Minibinder mutations against a Thiothrix DUF3368 protein

The target is a DUF3368 domain-containing protein from Thiothrix.

Target sequence: MAVIISDTGPLLALAGVEQLVILKTLFKTVLVPNAVYQECLAKRDRAAVLIEQAIDQGWLKVEVVTSTEDFPLCLGAGEQEAMQLAINYEQALLIMDDRLARREAMQRQLNFVGTVRVLWLAQQQGLLSNAVQVIDAMAANGYYISKKLLDELT

Starting binder: NSMEEELERMIKENMRKMEKLNAKKFKEGDTELFIRAAIVFFALQNLLNNGEYTEITDEEKARELMELKREVEEDLRQ

Predicted structure:
Amino acid sequence: MAVIISDTGPLLALAGVEQLVILKTLFKTVLVPNAVYQECLAKRDRAAVLIEQAIDQGWLKVEVVTSTEDFPLCLGAGEQEAMQLAINYEQALLIMDDRLARREAMQRQLNFVGTVRVLWLAQQQGLLSNAVQVIDAMAANGYYISKKLLDELT
Amino acid sequence: NSMEEELERMIKENMRKMEKLNAKKFKEGDTELFIRAAIVFFALQNLLNNGEYTEITDEEKARELMELKREVEEDLRQ
Repeated sequence: MAVIISDTGPLLALAGVEQLVILKTLFKTVLVPNAVYQECLAKRDRAAVLIEQAIDQGWLKVEVVTSTEDFPLCLGAGEQEAMQLAINYEQALLIMDDRLARREAMQRQLNFVGTVRVLWLAQQQGLLSNAVQVIDAMAANGYYISKKLLDELT
Repeated sequence: NSMEEELERMIKENMRKMEKLNAKKFKEGDTELFIRAAIVFFALQNLLNNGEYTEITDEEKARELMELKREVEEDLRQ
């Protein structure tokens, strides 16, 4: 079974622009390690409310990770647990934007995608009319991701 | 290097095929195959666009991903 596992940044970024539901529509279910869940709730803001609502609705699923392999100390607990969860499944796709996290995932031969590519995929399926506007809204919230990949894909 | 150029062409060709498959399986509501095709697409993209996202380029990894794509395509046919 193929699973989608999200890191903290993409969840907060999408919730912050009221686009969290694209994950539900694209993937039906997204797994969230317990450390990522706790990180998402830290500020107790609008994004935390939306993420808790998604969990209550059952399409974001919190997964407990009981042990991790040795990961570089520069990775946060959310990233370590997300990658460990991906290792535990036959097929997984990690949603993560952090450069160091992506580097570690690549070295471990884990599959990953950034928020830009998720937005591109949503646009390709007709869920968004303009992924660039969503990226601009994320930047207005202080979440900066590169639009360059959208230009290469379009 | 002409082998690298041929590999890049094969990756781009298979990415286009996966994009079409993604659209088809999404419309059909086949979430499992949509996700599997998306995984192959993004894995191929990561190898192709490694200078911007990843610092690792690996021709052997690209070959392995092409074989995975073939396996996905065979499963999707039957």

All structures and binding outcomes here are predictions from a modeled interface, not measurements.

The first trial is Glu32Phe + Leu68Gln. Binder Glu32, in helix 2, touches target Met1 and Ala2 and hydrogen-bonds to the Ala2 backbone, while Leu68 in helix 3 has no lasting target contact. The pair is predicted to be very damaging. The model cannot place the binder reliably, so neither mutation can be singled out.

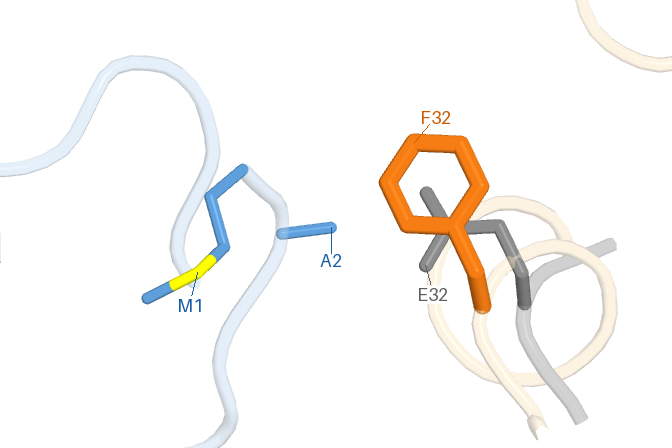
Glu32Phe beside target Met1 and Ala2, with the old side chain gray, the new one orange and target residues blue. These views use one predicted model apiece and draw its polar contacts as dashes; the description keeps to bonds found in a majority of the models.

Trial 2 is Ala23Lys + Gln45Glu. Ala23 in helix 1 grazes target Gln125, and Gln45 in helix 2 hydrogen-bonds to target Arg117 and touches Leu153. Computed binding drops sharply. Glu45 forms a salt bridge with Arg117, but the binder shifts, Lys23 finds no partner, and helix 1 loses contacts with target Thr25, Leu26 and Gln124. Those losses may outweigh the new charge pair.

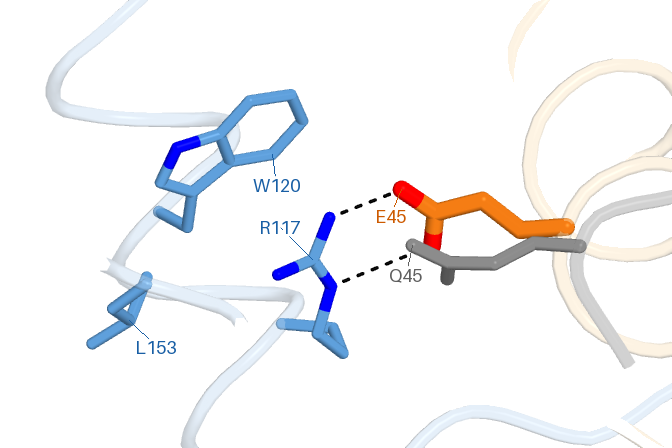
Gln45Glu with target Arg117, Trp120 and Leu153.

Trial 3, Glu32Val, changes only the residue beside target Met1 and Ala2. This variant is much less likely to bind, by the model, and has no dependable placement. Like phenylalanine, valine cannot hydrogen-bond through its side chain, so the site may prefer a polar residue.

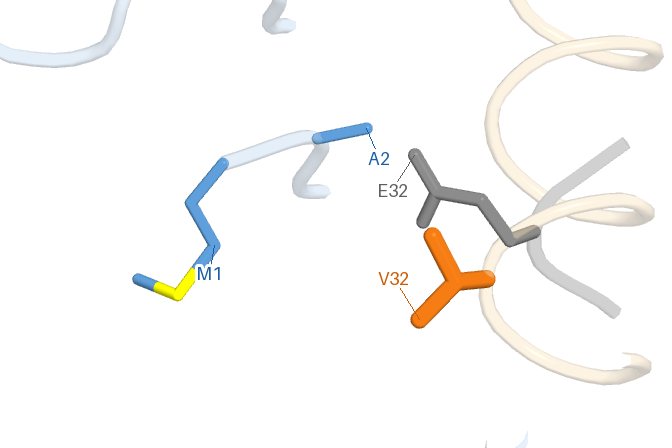
Glu32Val with target Met1 and Ala2.

Trial 4 is Phe34Trp, at a helix 2 residue nestled against target Leu26, Phe27, Leu121 and Gln125. It is computed to be strongly unfavorable. No convincing complex emerges, perhaps because the larger ring does not fit this mostly hydrophobic patch.

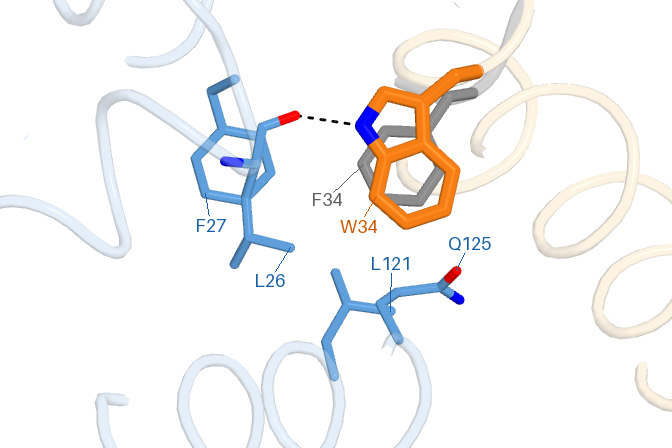
Phe34Trp with target Leu26, Phe27, Leu121 and Gln125.

Trial 5, Phe34Met + Ile39Glu, changes that same ring and a helix 2 isoleucine resting on target Leu93 and Asn111. Computed binding goes far down. The binding mode is uncertain, but losing the ring and putting a charge beside a leucine could each hurt.

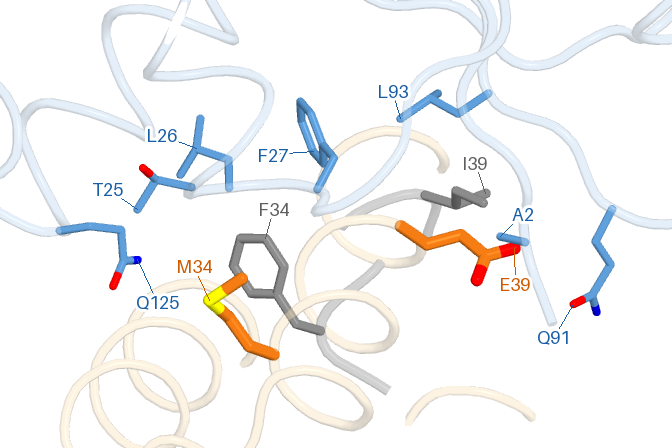
Phe34Met + Ile39Glu with target residues including Leu26, Phe27, Gln91 and Leu93.

Trial 6 is Phe34Met + Phe41Tyr, where Phe41 in helix 2 lies against target Trp120 and Leu153. The combination is predicted to be severely damaging, and the model settles on no clear arrangement. Met34 is shared with the previous trial, making it a suspect, though it is not tested alone.

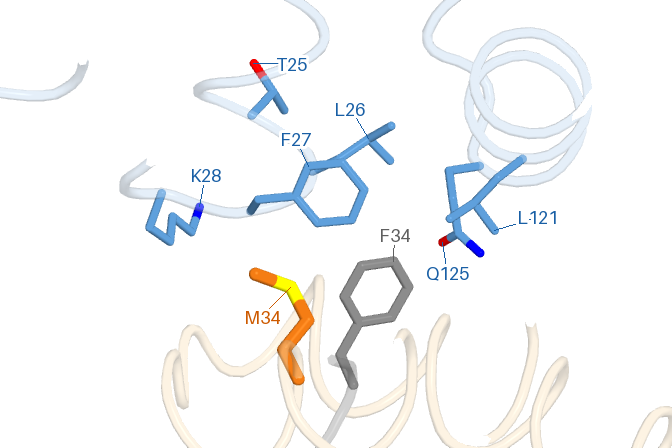
Phe34Met with target residues including Leu26, Phe27 and Leu121.

Trial 7, Phe34Asn + Gln45Ala, replaces the ring on the target's Leu26 patch and the glutamine bonded to target Arg117. The model rates binding far less likely. There are no trustworthy contacts to inspect, but both hydrophobic packing and the hydrogen bond are plausibly lost.

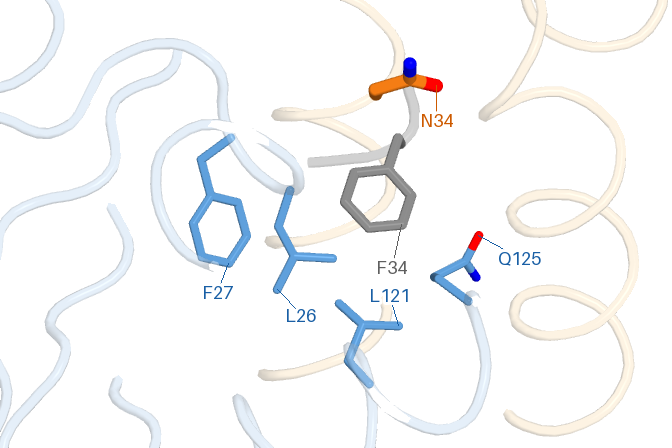
Phe34Asn with target Leu26, Phe27, Leu121 and Gln125.

Trial 8, still on the starting binder, is Asn22Ile + Glu55Met. Asn22 in helix 1 brushes target Gln125, and loop residue Glu55 has no stable target contact. The pair is predicted to be advantageous and becomes the current lead. Ile22 lightly contacts target Leu121 and Gln125, while Met55 stays unengaged. A nonpolar neighbor may suit Leu121, but such faint contacts explain little.

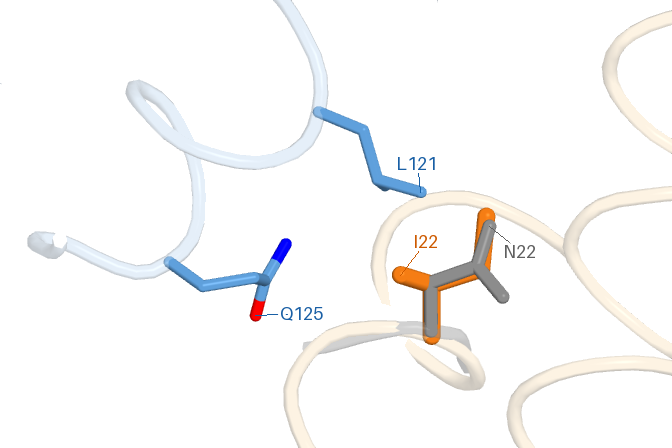
Asn22Ile with target Leu121 and Gln125.

Trial 9 is Phe41Trp, enlarging the ring that lies on target Trp120. Computed binding falls steeply against the current lead. Trp41 still meets Trp120, but binder Gln45 loses its hydrogen bond to target Arg117, and binder Phe26 leaves target Thr25. The extra bulk may disturb how the helices sit.

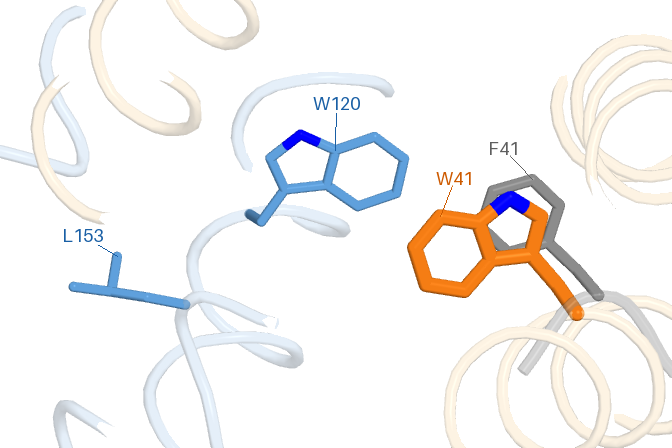
Phe41Trp with target Trp120 and Leu153.

Trial 10 is Asp75Leu, at a helix 3 position with no persistent target contact. It is computed to be favorable and joins the current lead. Leu75 also stays off the target, and binder Glu32 stops packing against target Ala2. The contacts do not explain the gain, though leucine's greater helix propensity might steady the binder.

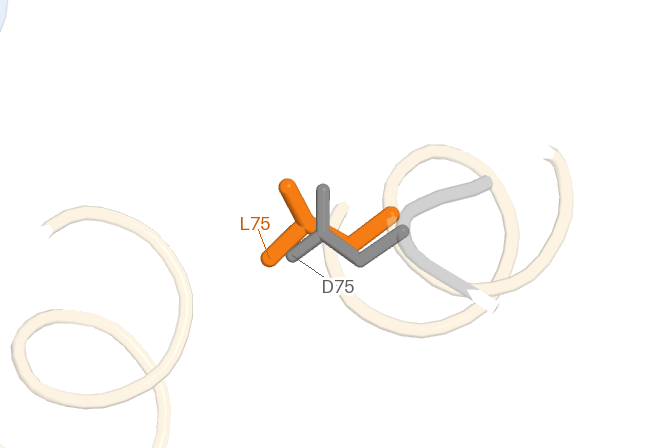
Asp75Leu, with no target residue near enough to draw.

Trial 11 is Asn49Asp, in helix 2, where the asparagine skims target Arg117, Leu149 and Glu152. Computed binding goes up, and the mutation is kept. Asp49 forms a salt bridge with Arg117, which may outweigh repulsion from nearby Glu152. Elsewhere, binder Glu32 loses contact with target Met1.

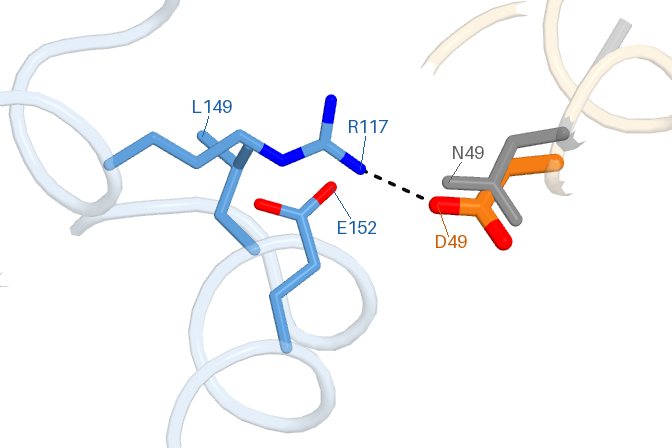
Asn49Asp with target Arg117, Leu149 and Glu152.

Trial 12 is Phe26Asn + Gln45Tyr. Phe26 in helix 1 covers target Thr25, Leu26, Gln125 and Leu127, while Gln45 hydrogen-bonds to target Arg117. The result is computed to be highly unfavorable. Asn26 keeps only Gln125, now with a hydrogen bond. Tyr45 lies along target Arg117, Leu149 and Leu153 but bonds to Glu152 instead, and binder Tyr53 loses target Arg102. The new polar contacts apparently cannot replace what is lost.

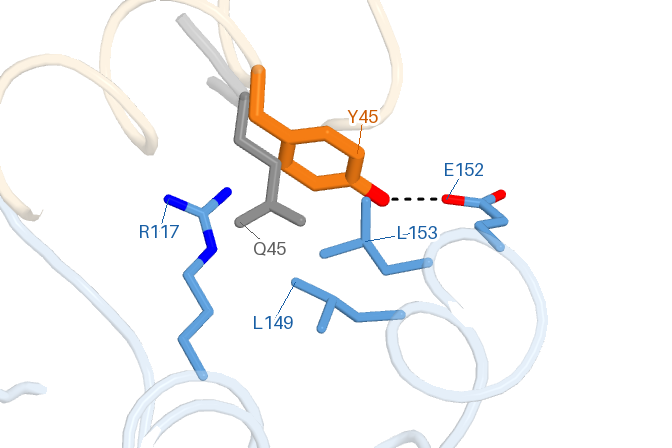
Gln45Tyr with target Arg117, Leu149, Glu152 and Leu153.

Trial 13 is Phe42His + Glu52Asp, both in helix 2. Phe42 sits among target Leu93, Val113, Arg117 and Leu121, and Glu52 has a salt bridge to target Lys148 and a backbone hydrogen bond with Arg99. By the model, binding becomes much less likely. His42 keeps Val113 and Arg117 but loses the leucines, Asp52 disengages, and binder Phe34 and Asn46 lose contacts too. Histidine may be too polar here, and aspartate too short.

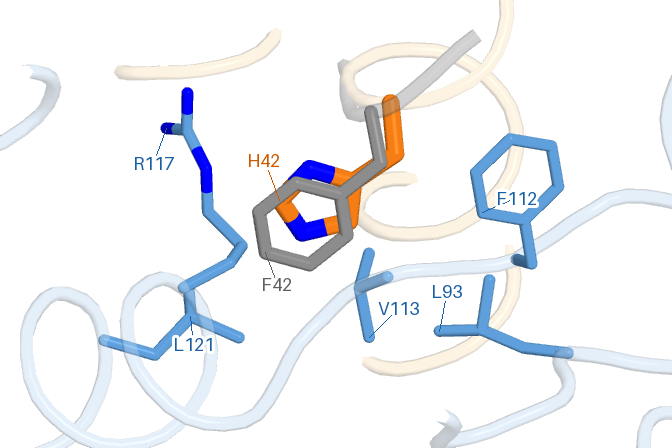
Phe42His with target Leu93, Phe112, Val113, Arg117 and Leu121.

Trial 14 is Asn50Val + Thr54Ile. Asn50 in helix 2 just reaches target Met106, on which loop residue Thr54 rests. The pair is predicted to be advantageous and enters the current lead. Both new side chains press against Met106, Ile54 adds target Gln107, and binder Tyr53 gains target Arg103. Better nonpolar cover for the methionine probably offsets the contacts that binder Phe42 and Asn46 lose with target Arg117.

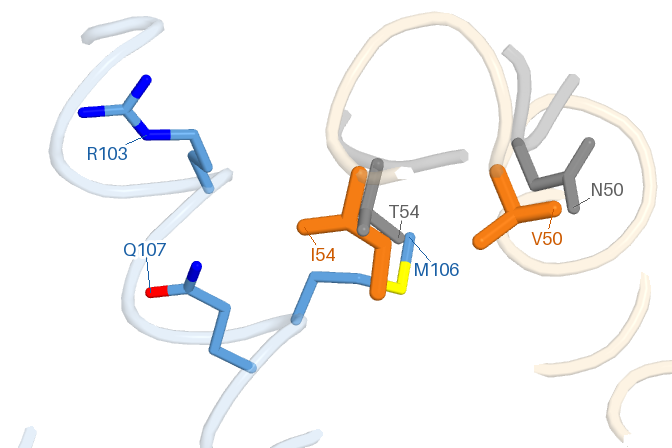
Asn50Val + Thr54Ile with target Arg103, Met106 and Gln107.

Trial 15 is Phe34Ile + Asp49Pro. In the current lead, Phe34 contacts target Leu26, Phe27 and Leu121, while Asp49 now only grazes target Arg117. Computed binding plunges, and the binder's position is unresolved. Isoleucine may fill the ring's site poorly, and proline may disrupt helix 2.

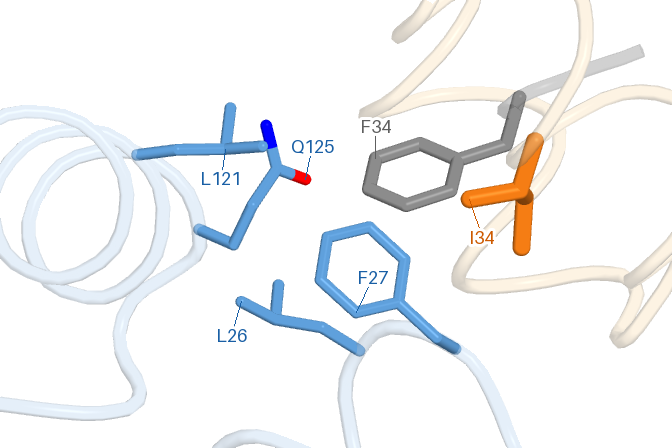
Phe34Ile with target Leu26, Phe27, Leu121 and Gln125.

Trial 16, Val50Ala, trims a side chain lying on target Met106. It is predicted to be tolerated, with little change, and the current lead keeps valine. Ala50 still reaches Met106, although binder Tyr53 loses target Phe112, so a small nonpolar group seems sufficient.

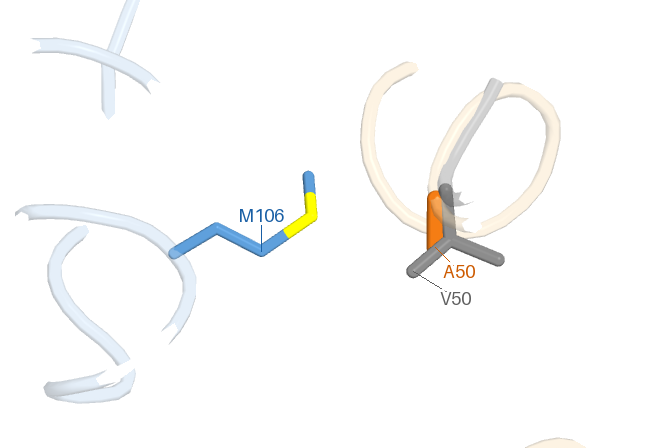
Val50Ala with target Met106.

Trial 17 is Ala23Gln + Tyr53Arg. Ala23 brushes target Gln125, and Tyr53, at the end of helix 2, lies against target Arg102, Arg103, Met106 and Phe112. Computed binding goes down. Gln23 behaves much like alanine, but Arg53 disengages, binder Val50 leaves Met106, and binder Glu52 trades target Arg99 and Lys148 for Met106. Repulsion from the target's arginines is a plausible cause.

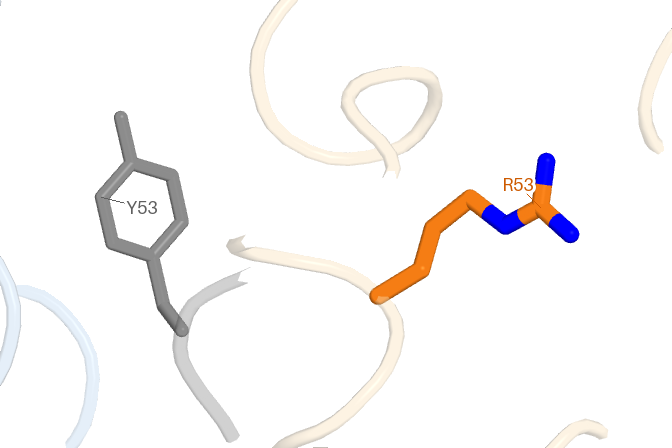
Tyr53Arg, with the old binder overlaid on the new pose and no target residue near enough to draw.

Trial 18 is Ile35Asn, at a helix 2 residue touching target Ile4 and Phe27. Computed binding is about level, so the current lead stands. Asn35 keeps those neighbors and hydrogen-bonds to the Phe27 backbone, perhaps compensating for its polarity. Binder Ile39 gains target Ala2, while binder Phe34 loses target Leu121.

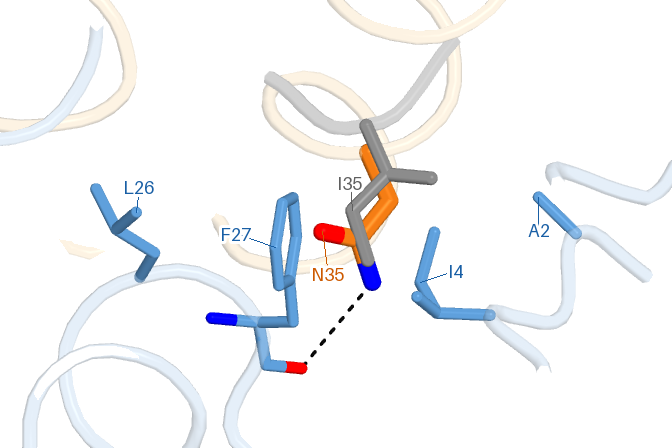
Ile35Asn with target Ala2, Ile4, Leu26 and Phe27.

Trial 19 is Ile35Lys + Ile54Thr, changing that same residue and the loop isoleucine on target Met106 and Gln107. The pair is predicted to be roughly neutral and is not kept. Lys35 touches target Ala2 and Ile4 and bonds to the Ala2 backbone, binder Glu32 regains target Met1 and Ala2, and Thr54 makes only glancing contact. Gains at one end may balance losses at the other.

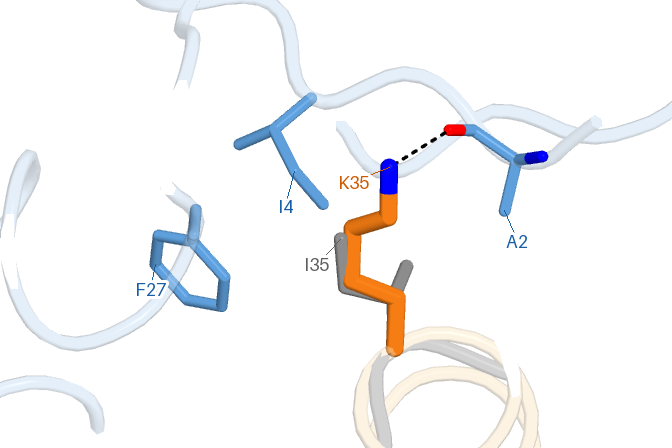
Ile35Lys with target Ala2, Ile4 and Phe27.

The best design overall comes from trial 14 and carries Asn22Ile + Asn49Asp + Asn50Val + Thr54Ile + Glu55Met + Asp75Leu. By the model, it is far more likely to bind than the start, and its interface is confidently predicted.

Final binder: NSMEEELERMIKENMRKMEKLIAKKFKEGDTELFIRAAIVFFALQNLLDVGEYIMITDEEKARELMELKREVEELLRQ

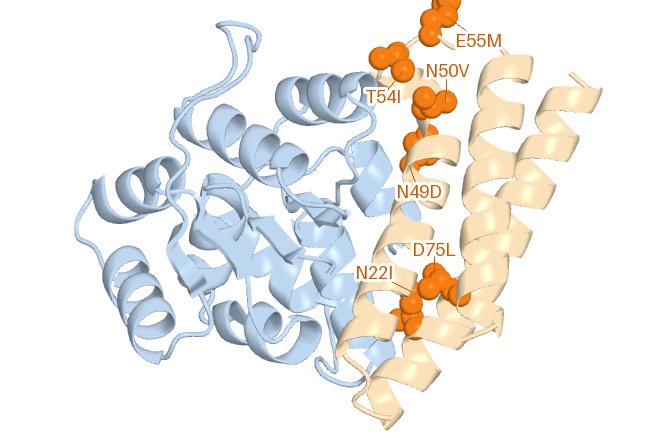
The final complex, with the target pale blue, the binder pale orange and side chains that differ from the start as orange spheres.

The predictions favor a hydrophobic binder face, with Phe26 and Phe34 around target Leu26, and Ile39 and Phe42 around target Leu93. Every variant that replaces Phe34 fares much worse, though only tryptophan is tested alone. Near target Met106, they favor Tyr53 and nonpolar residues at binder positions 50 and 54, with alanine enough at 50. Facing target Arg117, they favor neutral Gln45 and acidic Asp49, although that salt bridge does not persist in the final model. Binder position 35 accepts polar side chains that can reach the target backbone.

The clearest things to avoid in the binder are tryptophan at 34 or 41 and a hydrophobic replacement for Glu32, even though its contacts fade in later models. Paired mutations also argue, less directly, against polar residues at 26, 39 and 42, replacing Gln45, shortening Glu52, proline at 49 and a positive charge at 53.